# Editing a minibinder against a Eubacterium IscR-family regulator

The target is an IscR-family DNA-binding transcriptional regulator from Eubacterium.

Target sequence: MTGEFIVAVHSLVYLKHHDYKVSSEELADNVCTNPARIRKVMGKLCKAKLVVGHAGVVGGYELADPSGEITLLSIFDAVGSHVIKQPWRSGDVDKDCQISSGIAAVMDKMFEGMDQECRQYLAKITISMVENQLFEATNNQ

Starting binder, 77 residues: NNGGSPYTVEELDAMLSGFMMLVLEFEEEPSPRLERQIRAAYRELEEIIADFGAEARRQSAEDLNLMYEDFEKVVNQ

All structures and changes in binding described here are computed rather than measured.

## Round 1: Met20 to His

The starting design is the current lead. The prediction cannot place it reliably on the target, so Met20, in the binder's first helix, has no known partners. The His20 variant's predicted binding underperforms the lead, and the edit is dropped. Its placement is also uncertain, so no contact explains the cost of trading a flexible, nonpolar chain for a polar ring.

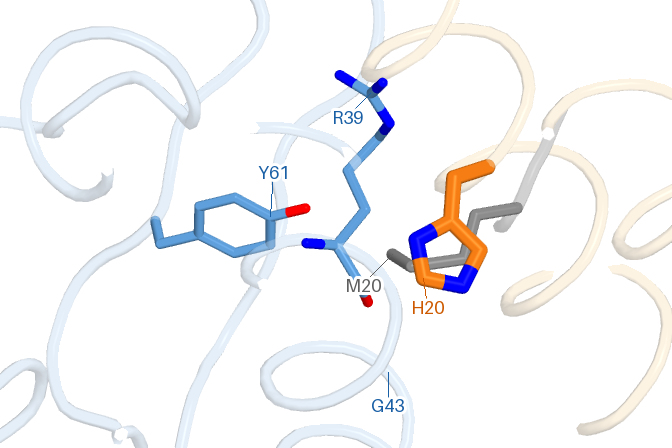
Met20 to His near target Arg39, Gly43 and Tyr61, with the old side chain gray, the new one orange and target residues blue. Only one of the repeated predictions is pictured each time, with dashes for its possible hydrogen bonds; some don't hold up in repeat predictions, and the text doesn't count them.

## Round 2: Met21 to Asp

Next door in the binder, Met21 likewise has no dependable contacts. The predicted consequence of changing it to Asp is weakened binding, so Met21 stays. The variant finds no settled position either. Aspartate removes nonpolar surface and is a poor helix former, but either explanation is a guess.

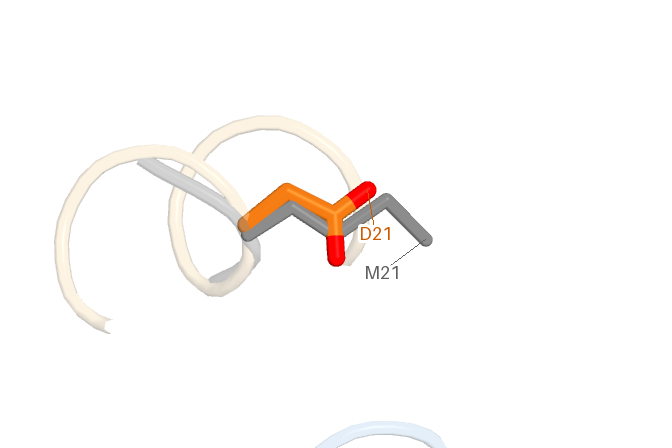
Met21 to Asp, with the old binder laid onto the new pose and no target residue close enough to draw.

## Round 3: Glu11 to Ala

Binder Glu11 lies earlier in the first helix, with no established partner. Put simply, the Ala11 variant is expected to stick to the target about as before, and the lead is unchanged. Removing this negative charge leaves the docking unresolved, so the round says little about the position.

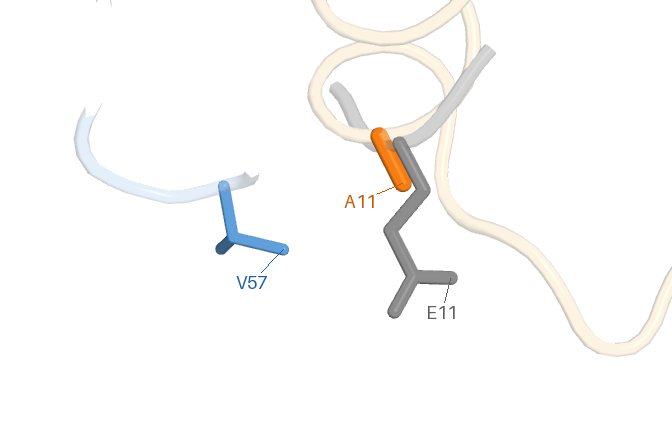
Glu11 to Ala, shown with target Val57.

## Round 4: Met20 to Trp

Binder Met20, still without assignable contacts, now becomes the largest aromatic residue. The model returns impaired binding, and the edit is discarded. Trp20 gains no trustworthy contacts. Since it is largely nonpolar, hydrophobicity alone seems insufficient to replace methionine here.

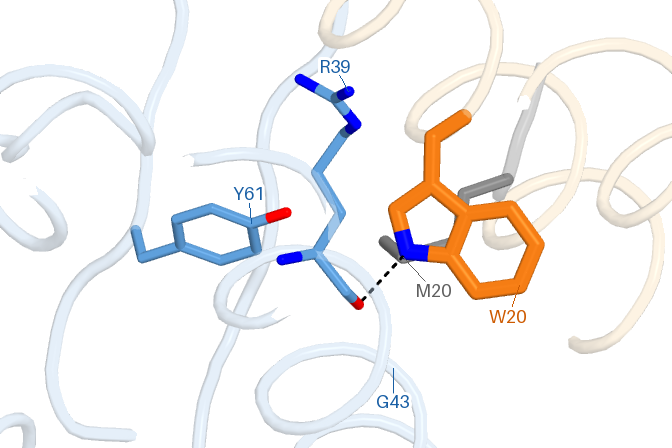
Met20 to Trp, shown with target Arg39, Gly43 and Tyr61.

## Round 5: Ala14 to His

Ala14 is a small residue in the binder's first helix whose neighbors on the target are undetermined. The His14 variant's predicted binding parallels that of the current lead, which stays in place. The histidine grazes Gly56 and Val57 in a target loop, a contact apparently too light to matter.

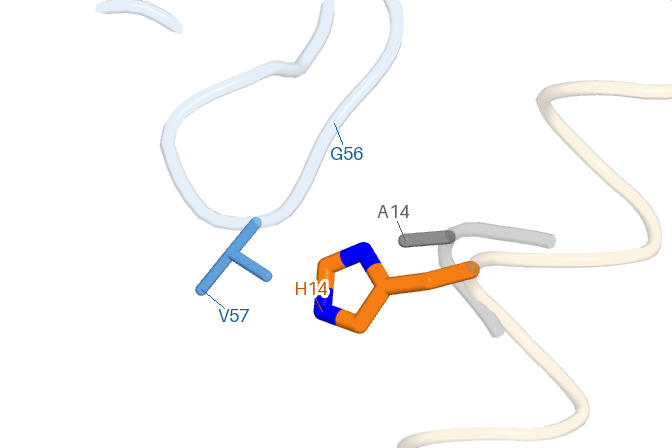
Ala14 to His, shown with target Gly56 and Val57.

## Round 6: Ala14 to Tyr

The same binder alanine, with no firm contacts, is replaced by a larger ring. The computed consequence is weakened binding, and Ala14 remains. Tyrosine might be too bulky where histidine is tolerated, but the variant docks too uncertainly to show it.

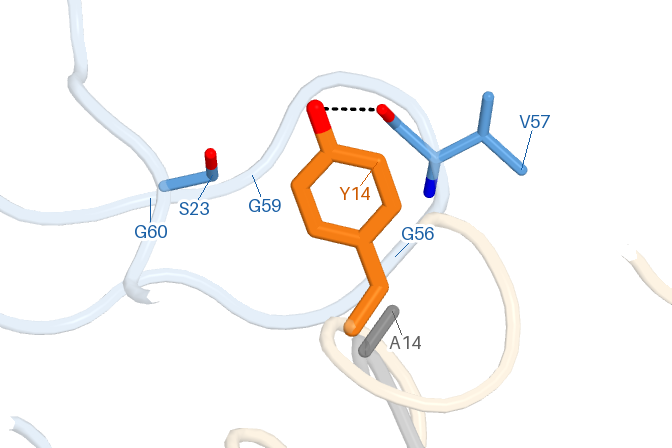
Ala14 to Tyr, shown with target Ser23, Gly56, Val57, Gly59 and Gly60.

## Round 7: Met21 to Tyr

Binder Met21, its partners still unknown, is exchanged for an aromatic residue. Put simply, this is predicted to make the binder stick less tightly, so the lead stands. No reliable arrangement emerges to say why. Both Asp and Tyr fall short, perhaps because neither offers methionine's slim, pliable chain.

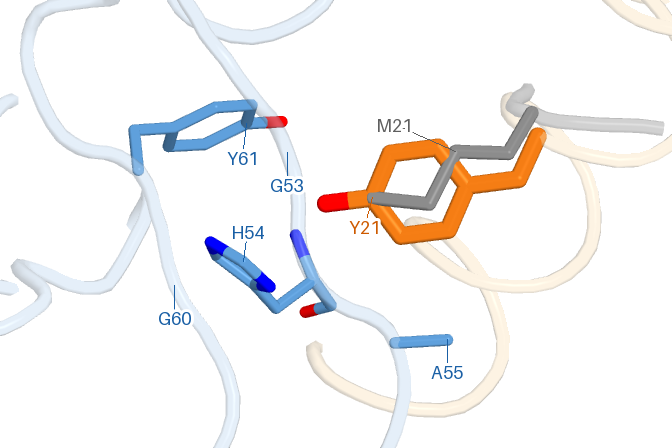
Met21 to Tyr, shown with target Gly53, His54, Ala55, Gly60 and Tyr61.

## Round 8: Glu25 to Asp

Glu25, late in the binder's first helix, has no defined partner. Aspartate keeps its charge on a chain one carbon shorter. The model returns greatly improved binding, and the Asp25 variant becomes the current lead.

The binder now has a credible position on the target, with Asp25 forming a salt bridge to Lys47 on a target helix. The shorter chain may hold its carboxylate at a better distance, with less freedom to lose on binding. One salt bridge, however, hardly explains so large a change.

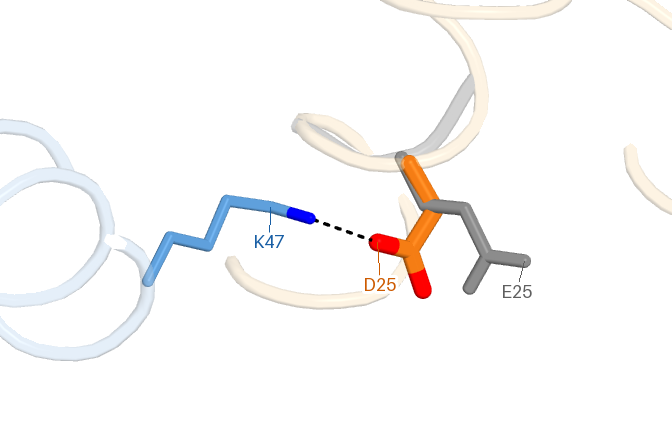
Glu25 to Asp beside target Lys47, with the old binder laid onto the new pose.

## Round 9: Met20 to Lys

In the current lead, binder Met20 rests against target Arg39 and Lys40. Lysine is similarly long and flexible but positively charged. The Lys20 variant's predicted binding falls far below the lead's, and the edit is dropped.

The complex loses its defined arrangement. Arginine and lysine have hydrocarbon stems that methionine can lie along, whereas another positive charge would probably be repelled. Repulsion cannot account for the earlier His and Trp results, so fit likely matters too.

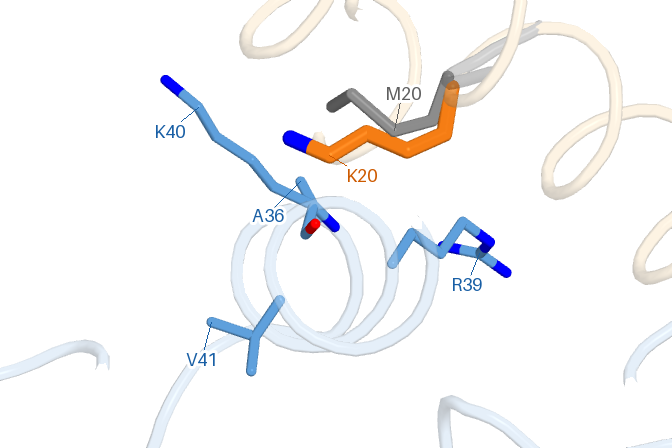
Met20 to Lys near target Ala36, Arg39, Lys40 and Val41, with the variant laid onto the earlier design's pose.

## Round 10: Leu24 to Gln

One helical turn along, binder Leu24 sits against target Gly43 and Lys44. The predicted consequence of glutamine here is sharply weakened binding, so Leu24 stays. The variant can no longer be placed with confidence. Glycine, lacking a side chain, leaves a shallow hollow on a helix. Leucine plausibly fills it, while a polar amide would have to shed water with little in return.

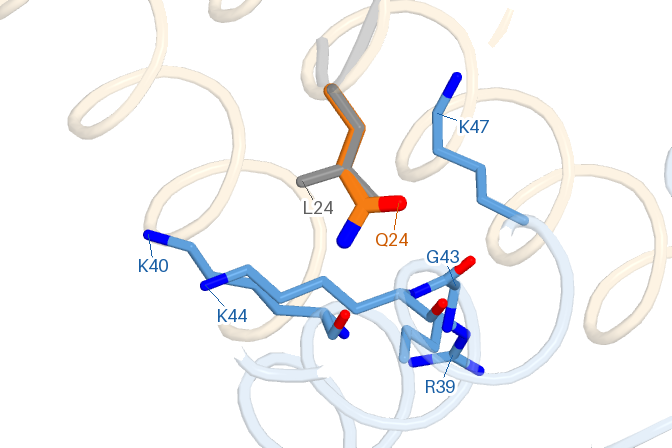
Leu24 to Gln near target Lys40, Gly43, Lys44 and Lys47, with the variant laid onto the earlier design's pose.

## Round 11: Ala14 to Glu

Binder Ala14 now touches target Val57 and makes a backbone-to-backbone hydrogen bond with Gly56. Put simply, changing it to Glu is expected to make the binder stick far less tightly, and the edit is set aside.

Glu14 contacts target Ala55 instead, and binder Ser17 loses a hydrogen bond to target Tyr61. A backbone bond requires close approach, which a long, charged side chain may disturb. That fits the Tyr result, though the neutral outcome with His, on a lead that had yet to dock, cautions against blaming size alone.

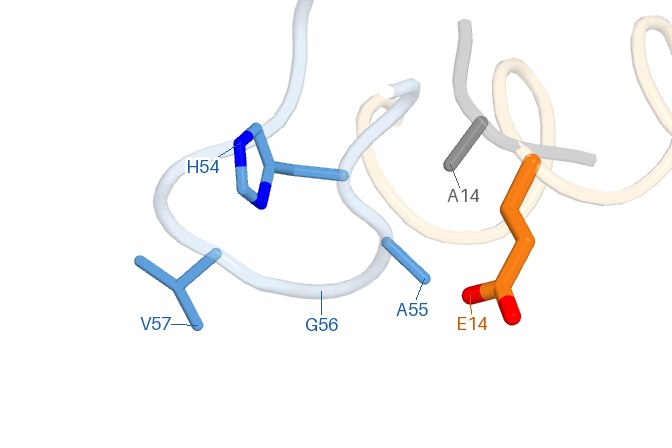
Ala14 to Glu, shown with target His54, Ala55, Gly56 and Val57.

## Round 12: Ser17 to Asp

In the binder's first helix, Ser17 touches target Arg39 and hydrogen-bonds to Tyr61, on a target strand. With aspartate here, the model returns severely impaired binding, and the lead is unchanged. No salt bridge to Arg39 can be established, because the docking becomes unreliable. A carboxylate cannot donate a hydrogen bond as serine can, and it may be costly to bury here.

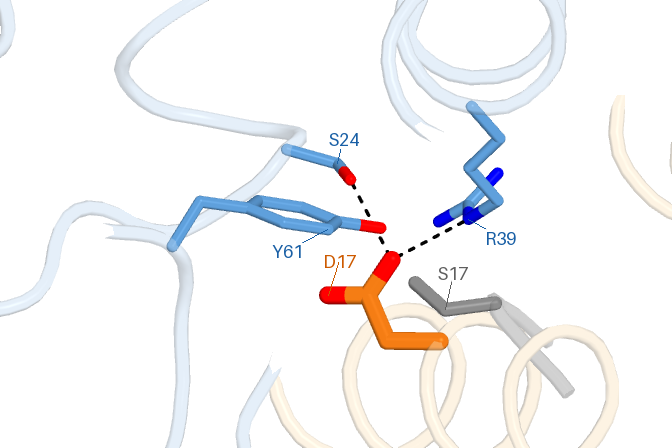
Ser17 to Asp, shown with target Ser24, Arg39 and Tyr61.

## Round 13: Ser17 to Gln

Binder Ser17, with its contacts to target Arg39 and Tyr61, is now replaced by a longer, neutral polar residue. The Gln17 variant's predicted binding outperforms the current lead, and it takes over, carrying Asp25 with it.

Gln17 lies against Tyr61 and hydrogen-bonds to the backbone of target Gly60. Glutamine probably reaches loop backbone that serine cannot. Unlike aspartate, it can both donate and accept hydrogen bonds without bringing a charge.

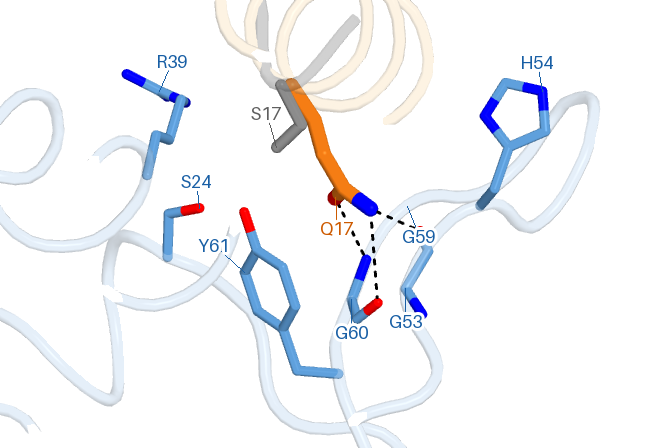
Ser17 to Gln, shown with target Arg39, His54, Gly60 and Tyr61.

## Round 14: Ser60 to Ala

Ser60, in the binder's third helix, makes no consistent contact with the target. The computed consequence of removing its hydroxyl is greatly weakened binding, so Ser60 is kept. The variant has no dependable placement, and the contacts do not explain why. The effect could be indirect, through the binder's own structure, or reflect a fragile prediction.

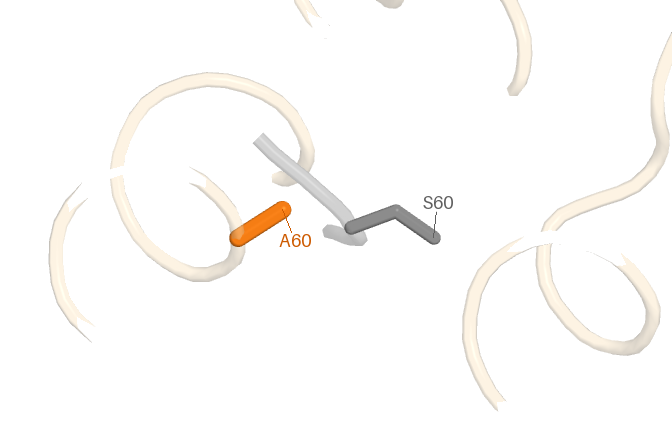
Ser60 to Ala, with no target residue close enough to draw.

## Round 15: Leu16 to Phe

Leu16, in the binder's first helix, leans on target Arg39. Put simply, phenylalanine here is predicted to make the binder stick more tightly. This variant becomes the current lead, retaining Asp25 and Gln17.

Phe16 also meets Arg39, and an aromatic face is generally a good partner for arginine's flat, charged group. Other contacts shift as well. Binder Glu27 gains a salt bridge to target Lys40, binder Asp63 a hydrogen bond to the backbone of target Ala36, and binder Leu66 a contact with target Asn34. Meanwhile Asp63 leaves target Pro35, and binder Met67 leaves Arg39. The gain may come as much from this reseating as from the ring itself.

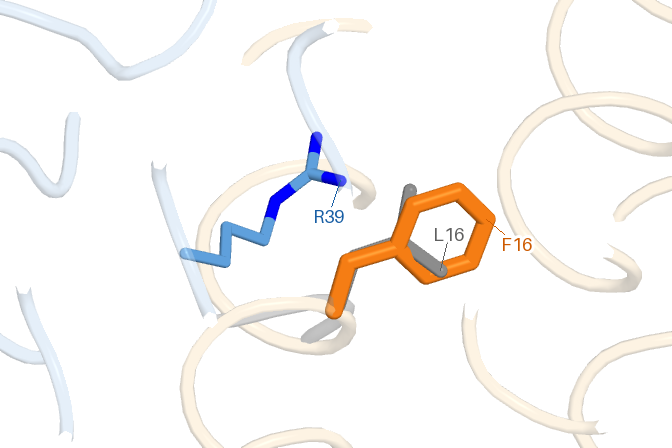
Leu16 to Phe, shown with target Arg39.

## Round 16: Asp63 to Trp

From the binder's third helix, Asp63 forms a salt bridge with target Arg39 as well as its hydrogen bond to the Ala36 backbone. For tryptophan here, the model returns heavily impaired binding, and Asp63 stays. The binder's position becomes uncertain. The indole cannot replace the negative charge, and its bulk probably crowds a site suited to a compact carboxylate.

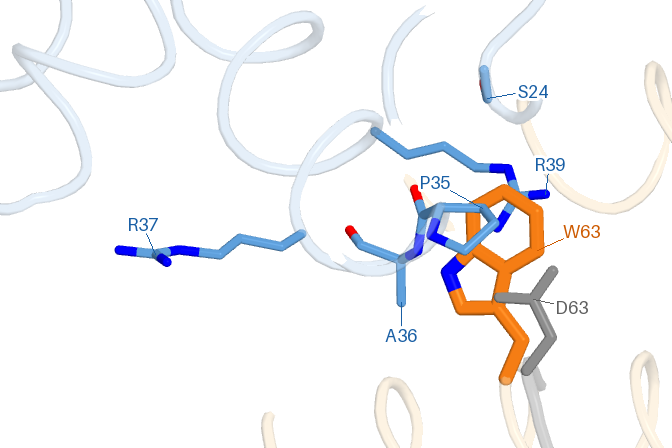
Asp63 to Trp near target Pro35, Ala36 and Arg39, with the variant laid onto the earlier design's pose.

## Round 17: Gln17 to Lys

In the current lead, binder Gln17 hydrogen-bonds to the backbone of both target His54 and Gly60 while resting on Tyr61. The Lys17 variant's predicted binding underperforms the lead by a wide margin, and the edit is rejected.

No convincing complex remains. Lysine has the reach, but it cannot accept a hydrogen bond and would bring positive charge near target Arg39. Together with the Asp result, this suggests the site prefers a neutral polar group.

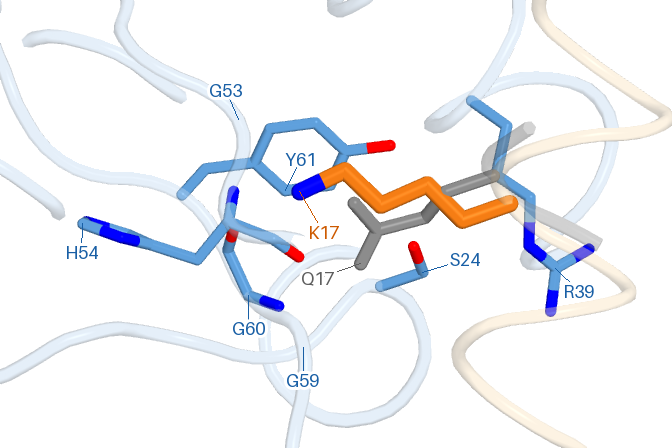
Gln17 to Lys near target Arg39, His54, Gly60 and Tyr61, with the variant laid onto the earlier design's pose.

## Round 18: Met20 to Ile

Binder Met20 still lies along target Arg39 and Lys40, and isoleucine offers a nonpolar residue of similar size. The predicted consequence is much weaker binding, so Met20 remains. The variant cannot be docked reliably. Isoleucine branches next to the backbone, making it shorter and stiffer. With His, Trp and Lys also losing, the likeliest reading is that this position needs length, flexibility and a nonpolar character together.

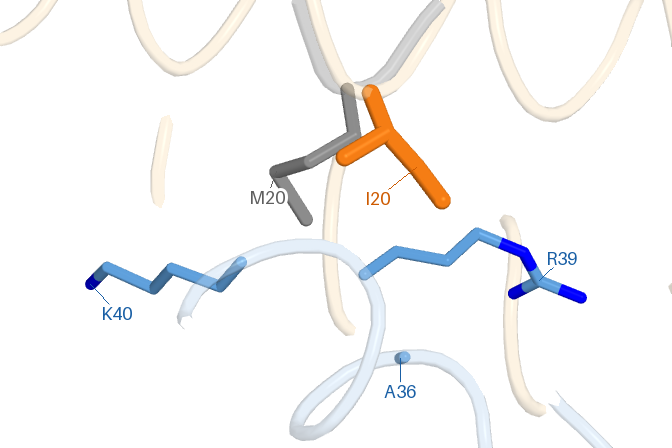
Met20 to Ile near target Ala36, Arg39 and Lys40, with the variant laid onto the earlier design's pose.

## What this target wants from a binder

The best design carries Glu25 to Asp, Ser17 to Gln and Leu16 to Phe. It is predicted to bind far better than the start, with a confidently modelled interface.

Final sequence: NNGGSPYTVEELDAMFQGFMMLVLDFEEEPSPRLERQIRAAYRELEEIIADFGAEARRQSAEDLNLMYEDFEKVVNQ

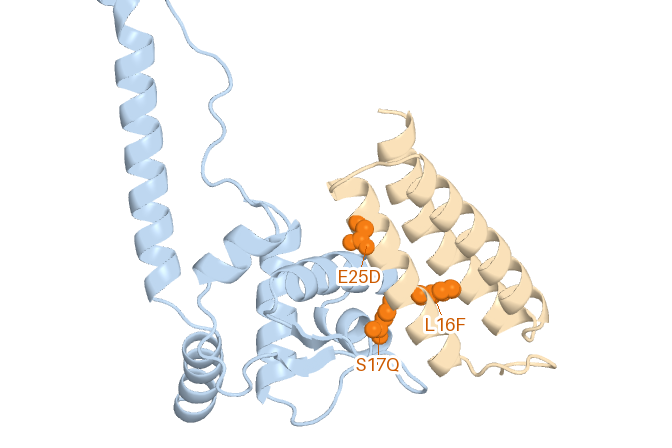
The whole final complex, with the target pale blue, the binder pale orange and side chains that differ from the start as orange spheres.

The predictions favor a binder that covers the target's positively charged helix with nonpolar side chains and places acids around them. In the binder's first helix, aromatic Phe16 meets target Arg39, and flexible Met20 lies along Arg39 and Lys40. Binder Met21 covers target Gly43 and Lys47, while Leu24 touches those two plus Lys40 and Lys44. From the binder's third helix, Leu66 and Met67 contact target Ala36, with Leu66 also reaching Asn34.

Among the binder's acids, Asp13 and Asp63 pair with target Arg39, Glu27 and Asp70 with Lys40, and Asp25 and Glu28 with Lys47. Only positions 25 and 63 of these were edited, and both favor aspartate over the one alternative tried. Beside the target's glycine-rich loop, the predictions favor a neutral amide at binder position 17, bonding to the backbone of His54 and Gly60, and give no reason to enlarge binder Ala14.

The computed results argue against either charge at binder position 17, a polar replacement for Leu24, a bulky ring at 63, and any of the tested substitutes for Met20. They also favor keeping Ser60, for unexplained reasons, and Met21, on weaker evidence from before the binder docked. Adding acid is not enough against this basic surface: at binder positions 14, 17 and 21, it lowers predicted binding.